How does a small helical protein grip a surface that is greasy in the middle and charged around the edges? That is the problem posed by this site on a STAS/SEC14 domain-containing protein from Lutibacter, where nonpolar helix side chains lie beside hydroxyl groups, lysines, glutamates and an arginine. All the structures and binding effects below are computed, and none is measured.

Target sequence: MSGLISRYKILKEHNLVIEYHSGILEFESFIKFVKKKISDPKFYLGLNHLIDFKDVTFNTTKNDITKSVGFFAKELLTKGERRNIAVLTSTPKQVVSATLYKIKQQESNSLVTIEIFSTSKRALEWLNIKSISIDNIIEIKESLKN

Starting minibinder, 80 residues: MPFKDLSPEEQRARLVELAKKTARKYVRNRIAGAEDKYPGASEAVKERARQENEEFSEELTKEMIKGFDFTKEEFKGPMK

Every swap is in the binder, and each mutant is compared with the reference, meaning the best design so far.

The first mutant changes phenylalanine 75 to isoleucine, in a loop where the ring rests on the target's Leu100 and Ile103. The predicted change in binding is an increase, so this becomes the reference. Ile75 has no steady contact, but the binder's Phe3, Leu18 and Thr22 now meet the target's Glu107, Ile103 and Thr99, respectively. A few other contacts drop out, and the gain may come from this overall resettling.

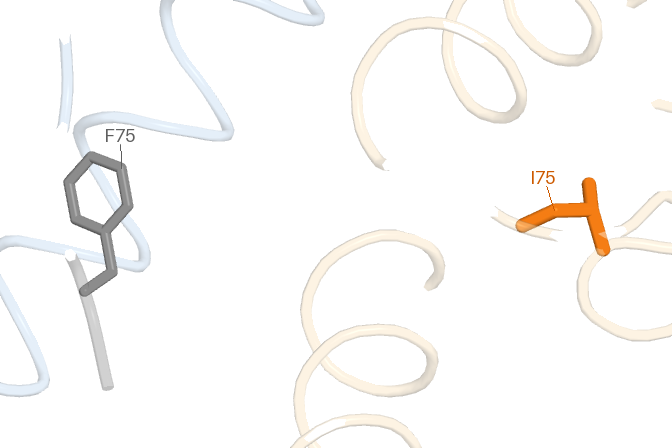
Phenylalanine 75 to isoleucine, with the old side chain gray, the new one orange, and no target residue (blue in other close-ups) near enough to draw. The close-ups each come from a single predicted structure, whose polar contacts are dashed; the text counts only contacts that most of the models share.

Next is phenylalanine 70 to glutamate, at a loop position with no steady partner in the reference. With this swap in place, the binder is predicted to bind far worse. Glu70 finds no partner either, and neighboring Asp69 loses its salt bridge to the target's Lys62. Some packing against the target's Val96 and Glu107 also goes, so the added charge may unsettle the loop and shift the binder.

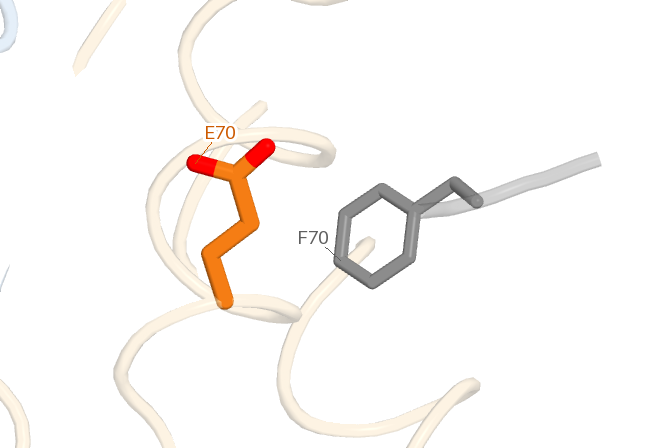
Phenylalanine 70 to glutamate, with no target residue close enough to show.

Leucine 60 to lysine alters a helix 2 residue that sits against the target's Pro92 and Val95. The Lys60 variant is expected to bind far worse. It cannot be placed on the target with confidence, probably because burying a charge against nonpolar side chains is costly.

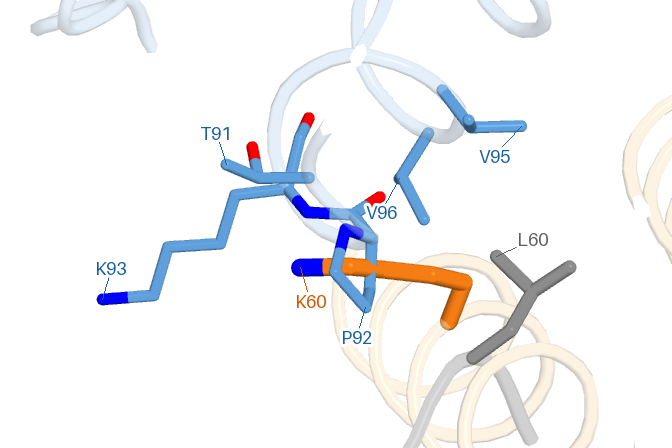
Leucine 60 to lysine, near the target's Pro92, Lys93, Val95 and Val96.

Phenylalanine 68 to leucine shrinks a helix 2 side chain spanning the target's Val96, Thr99, Leu100 and Ile103. The computed change in binding is essentially none, and the reference keeps Phe68. Leucine reaches only Val96 and Leu100 of that patch, which suggests that covering those two is enough.

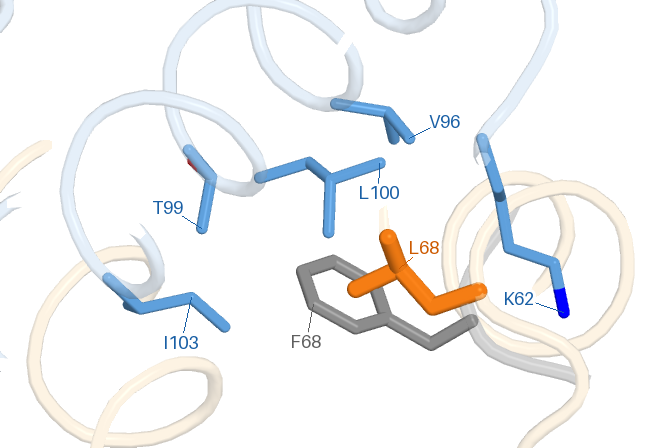
Phenylalanine 68 to leucine, with the target's Val96, Thr99, Leu100 and Ile103.

Leucine 60 to serine returns to the contact with the target's Pro92 and Val95. With serine there, modelled binding is far worse. No reliable pose emerges, and a small polar side chain probably leaves that nonpolar patch poorly covered.

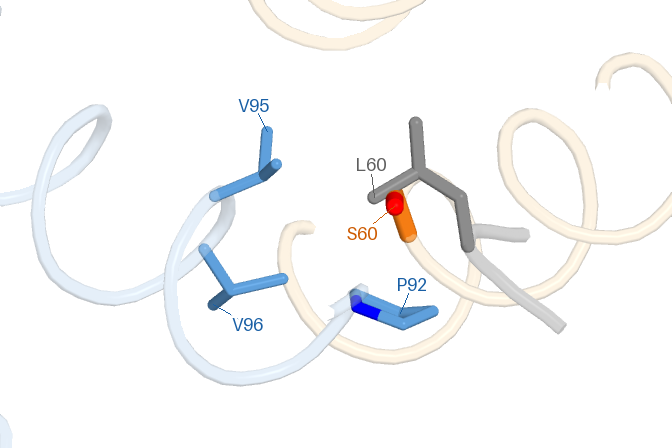
Leucine 60 to serine, beside the target's Pro92, Val95 and Val96.

Three helix 1 swaps come together: threonine 22 to aspartate, glycine 33 to aspartate and lysine 37 to arginine. Thr22 touches the target's Thr99, Gly33 grazes its Thr119 and Arg122, and Lys37 has no steady partner. This variant is predicted to bind better and becomes the reference.

Asp22 forms a salt bridge with the target's Lys102, although it also lies near the like-charged Glu115. Asp33 hydrogen-bonds to the target's Thr119 and pairs with its Arg122, while Arg37 stays free. That target arginine also gains contact with the binder's Asn29 and loses its bridge to Asp36, and the binder's Arg30 eases off the target's Ser118. Matching acids to the basic rim is the likely benefit, but no single swap can be credited.

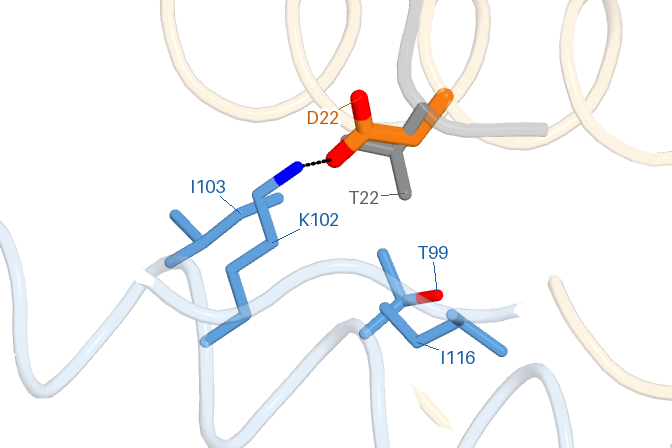
Threonine 22 to aspartate, with the target's Thr99, Lys102, Ile103 and Ile116.

Glutamate 10 to glutamine neutralizes a helix 1 residue with no lasting target contact. Predicted binding shows no real change, so the swap is not kept. Gln10 makes no contact either, and the charge here seems to matter little.

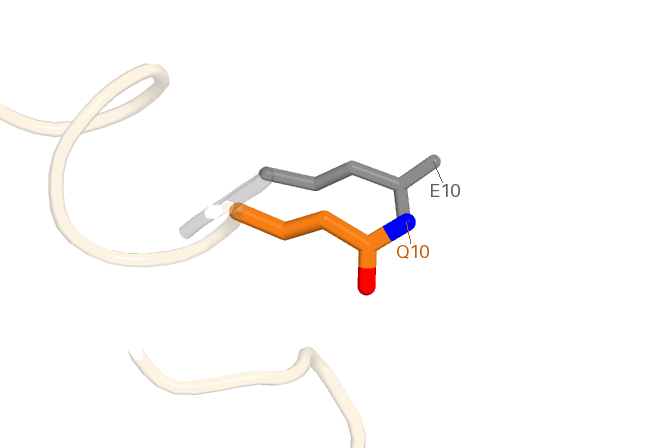
Glutamate 10 to glutamine, with no target residue in drawing range.

The next mutant combines asparagine 29 to glutamine, aspartate 33 to tyrosine and phenylalanine 68 to glutamine. Asn29 and Asp33 meet the target's Arg122, Asp33 also bonds to its Thr119, and Phe68 covers the target patch around Leu100 while making a backbone hydrogen bond with Lys62. With these swaps in place, the binder is expected to bind far worse. Its placement becomes uncertain. Losing a salt bridge and making a nonpolar contact polar could both hurt, but their shares cannot be separated.

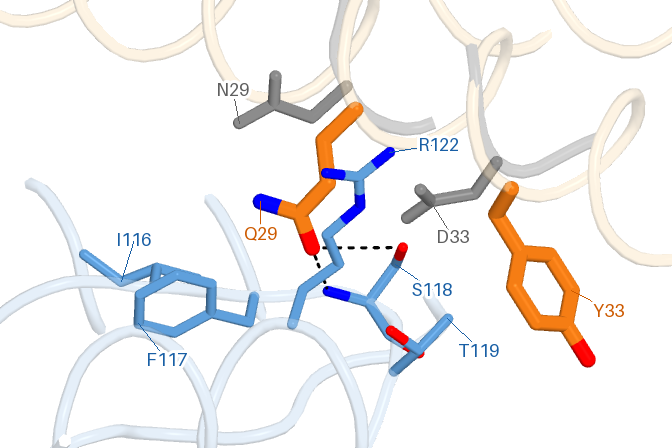
Aspartate 33 to tyrosine and asparagine 29 to glutamine, near the target's Ser118, Thr119 and Arg122.

Isoleucine 75 to phenylalanine restores the original loop residue where isoleucine has no steady contact. The Phe75 variant is predicted to bind better and becomes the reference. The ring now has no steady contact either, so the contacts do not explain the gain. Since opposite swaps each help, the preference here may depend on the rest of the sequence.

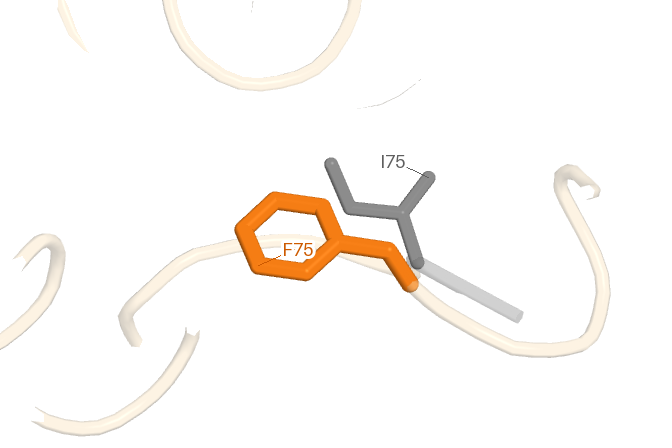
Isoleucine 75 to phenylalanine, with no target residue near enough to draw.

Lysine 72 to glutamate reverses a loop charge that has no steady partner. The modelled binding change is negligible, and Lys72 stays. Glu72 is also unpaired, presumably leaving the target little to respond to.

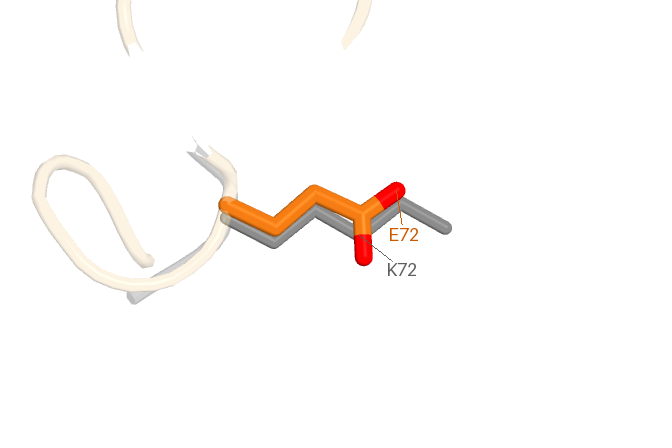
Lysine 72 to glutamate, with no target residue close enough to appear.

Asparagine 29 to phenylalanine comes with two helix 2 swaps, phenylalanine 56 to tyrosine and glutamate 63 to aspartate. Asn29 touches the target's Arg122, Phe56 its Thr91 and Pro92, and Glu63 its Pro92 and Lys93. With all three in place, predicted binding is far worse. There is no trustworthy pose to inspect. An added hydroxyl and a shorter acid may disturb the fit around the target's Pro92, though the bulky Phe29 could also be responsible.

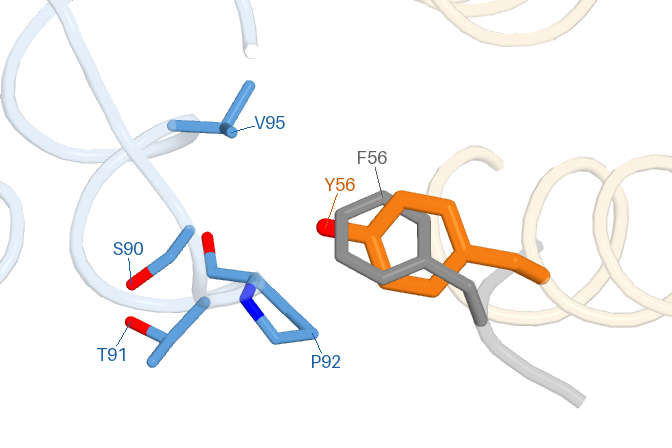
Phenylalanine 56 to tyrosine, with the target's Ser90, Thr91, Pro92 and Val95.

Another mutant changes arginine 30 to glutamate, glutamate 59 to arginine and leucine 60 to phenylalanine. Arg30, on helix 1, only brushes the target's Ser118, while Glu59 and Leu60 lie against its Pro92, with Leu60 also reaching Val95. This variant is computed to bind far worse.

The binder now sits differently. Glu30 pairs with the target's Lys62 and Lys104, Arg59 meets its Gln106 and Glu107, and Phe60 covers its Val96, Thr99, Leu100 and Ile103. These contacts look chemically sensible, but apparently do not make up for the original arrangement.

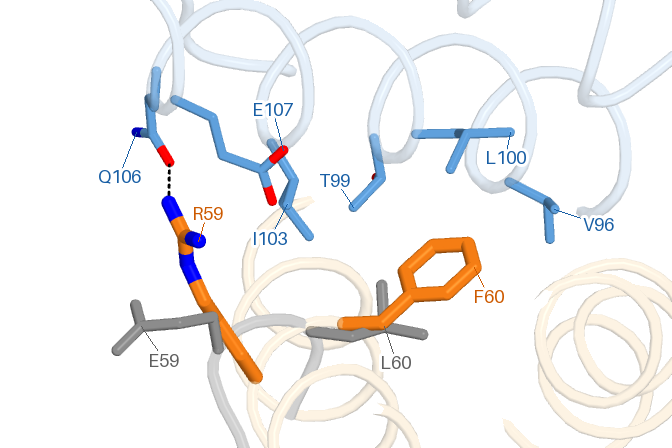
Leucine 60 to phenylalanine and glutamate 59 to arginine, with the target's Val96, Leu100, Ile103, Gln106 and Glu107.

Leucine 15 to isoleucine reshapes a helix 1 contact with the target's Ile103. The predicted effect on binding is about nil, so Leu15 stays. Ile15 touches the same residue, although the binder's Asp22 slips off the target's Thr99. Either nonpolar shape seems to serve.

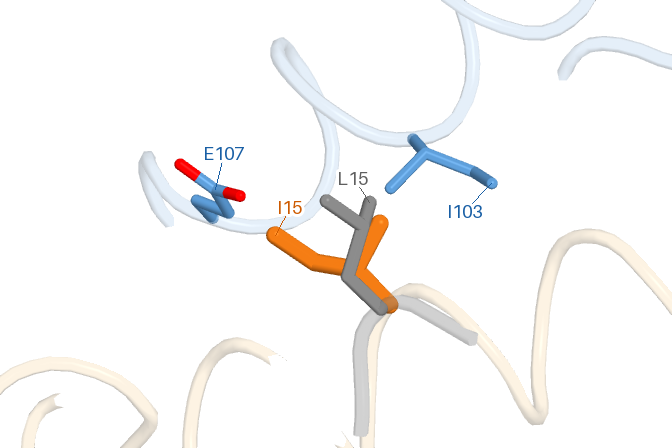
Leucine 15 to isoleucine, beside the target's Ile103 and Glu107.

Aspartate 33 to asparagine, phenylalanine 56 to leucine and glycine 67 to isoleucine arrive together. Asp33 engages the target's Ser118, Thr119 and Arg122, Phe56 lies on its Thr91 and Pro92, and Gly67, in helix 2, skims its Lys62, Val96 and Leu100. With these swaps, the binder is modelled to bind far worse. No confident placement is found. The lost charge, the lost ring or crowding at position 67 could each contribute.

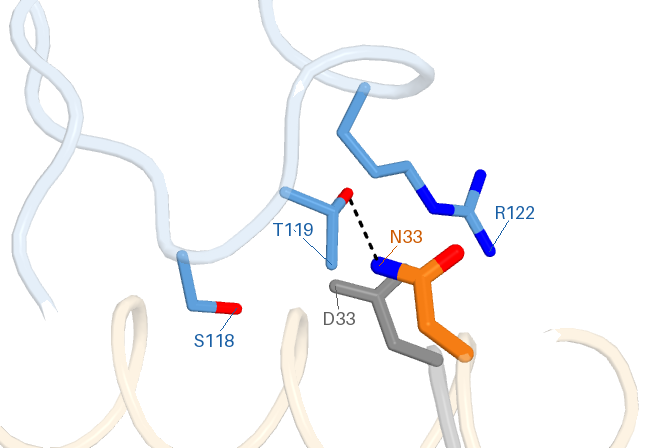
Aspartate 33 to asparagine, with the target's Ser118, Thr119 and Arg122.

Lysine 21 to glutamate flips a helix 1 charge with no steady target contact. The Glu21 variant is expected to bind about as well and is not carried forward. It also lacks a partner, which probably explains the indifference.

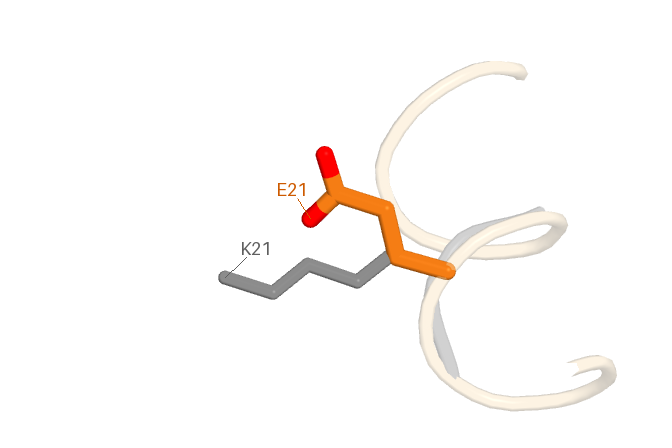
Lysine 21 to glutamate, with no target residue near enough to show.

Leucine 60 to isoleucine moves a methyl branch in the side chain facing the target's Pro92 and Val95. The predicted binding change is a large decrease. Ile60 still touches both, and the only contact lost is between the binder's Asp22 and the target's Thr99. That loss is harmless in the Ile15 mutant, so the contacts do not explain the drop. Taken with lysine and serine, this suggests that position 60 needs leucine's shape as well as its nonpolar character.

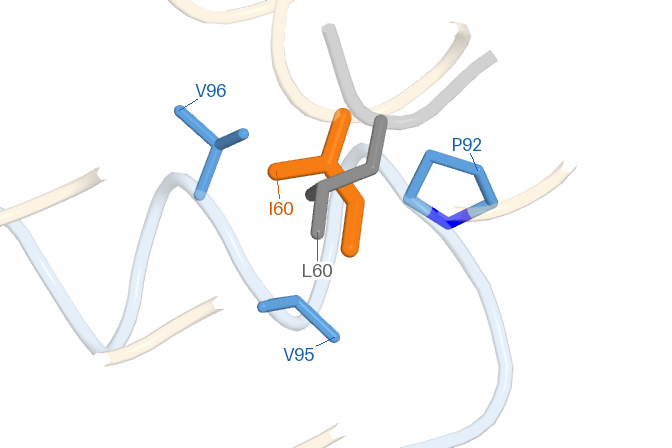
Leucine 60 to isoleucine, with the target's Pro92, Val95 and Val96.

Tyrosine 26 to valine replaces a helix 1 residue that hydrogen-bonds to the side chain and backbone of the target's Thr89 and lies against its Val95, Ile116, Phe117 and Ser118. With valine in place, predicted binding is about the same, and Tyr26 stays. Val26 keeps only the target's Val95 and Ile116, and the binder's Asn29 leaves the target's Arg122. The nonpolar contact may be the useful part, since interface hydrogen bonds often just replace bonds to water.

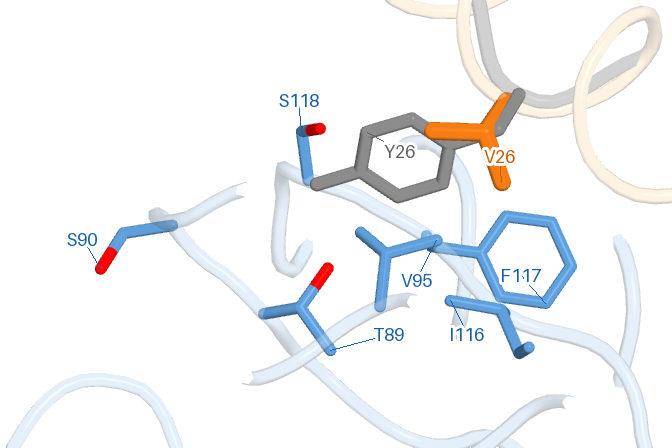
Tyrosine 26 to valine, among the target's Thr89, Val95, Ile116, Phe117 and Ser118.

Phenylalanine 56 to leucine, now alone, removes the ring lying on the target's Thr91 and Pro92. The Leu56 variant is predicted to bind far worse. It has no dependable pose, perhaps because leucine cannot offer the flat aromatic face that stacks well on proline. This swap could by itself account for the earlier triple mutant containing it, though that does not clear the other two swaps.

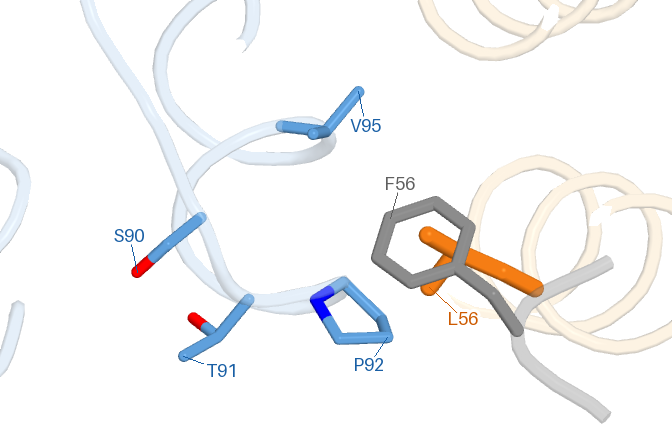
Phenylalanine 56 to leucine, near the target's Ser90, Thr91, Pro92 and Val95.

Glutamate 59 to aspartate shortens a helix 2 side chain touching the target's Pro92. Computed binding is essentially unchanged, and the reference stands. Asp59 still reaches the proline, so the extra length seems unnecessary.

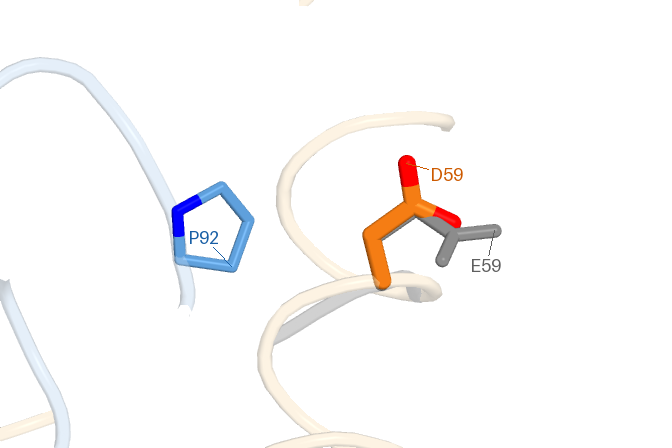
Glutamate 59 to aspartate, beside the target's Pro92.

The best design overall is the reference reached when Phe75 returns. It differs from the start by threonine 22 to aspartate, glycine 33 to aspartate and lysine 37 to arginine, and it is predicted to bind far better, with a confidently modelled interface.

Final sequence: MPFKDLSPEEQRARLVELAKKDARKYVRNRIADAEDRYPGASEAVKERARQENEEFSEELTKEMIKGFDFTKEEFKGPMK

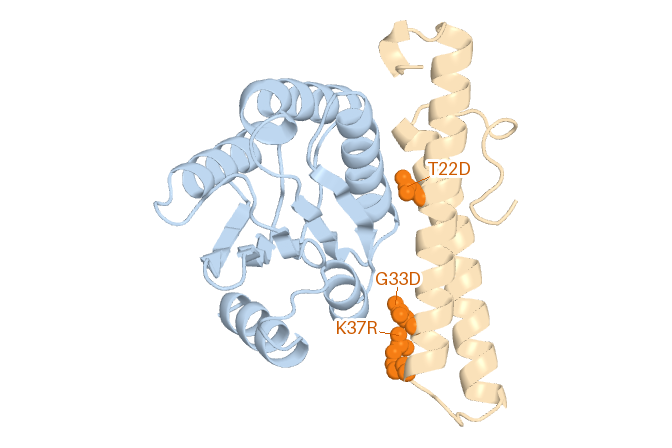
The whole final complex, with the target pale blue, the binder pale orange and side chains that differ from the start as orange spheres.

The predictions favor, above all, a close fit around the target's Pro92, supplied by phenylalanine at binder position 56 and leucine at 60. Nonpolar cover from positions 15, 26 and 68 extends the interface and is more forgiving, accepting isoleucine, valine and leucine, respectively. At the rim, the favored design matches charges: its Asp22 pairs with the target's Lys102, its Asp33 and Asp36 with Arg122, its Asp69 with Lys62, and its Lys25 with Glu115. The two new aspartates are supported only as a set with Arg37.

The charge swaps at binder positions 10, 21 and 72 make little predicted difference. What the predictions advise against is glutamate at loop position 70, leucine in place of the ring at 56, and a charged, small polar or even differently branched side chain at 60.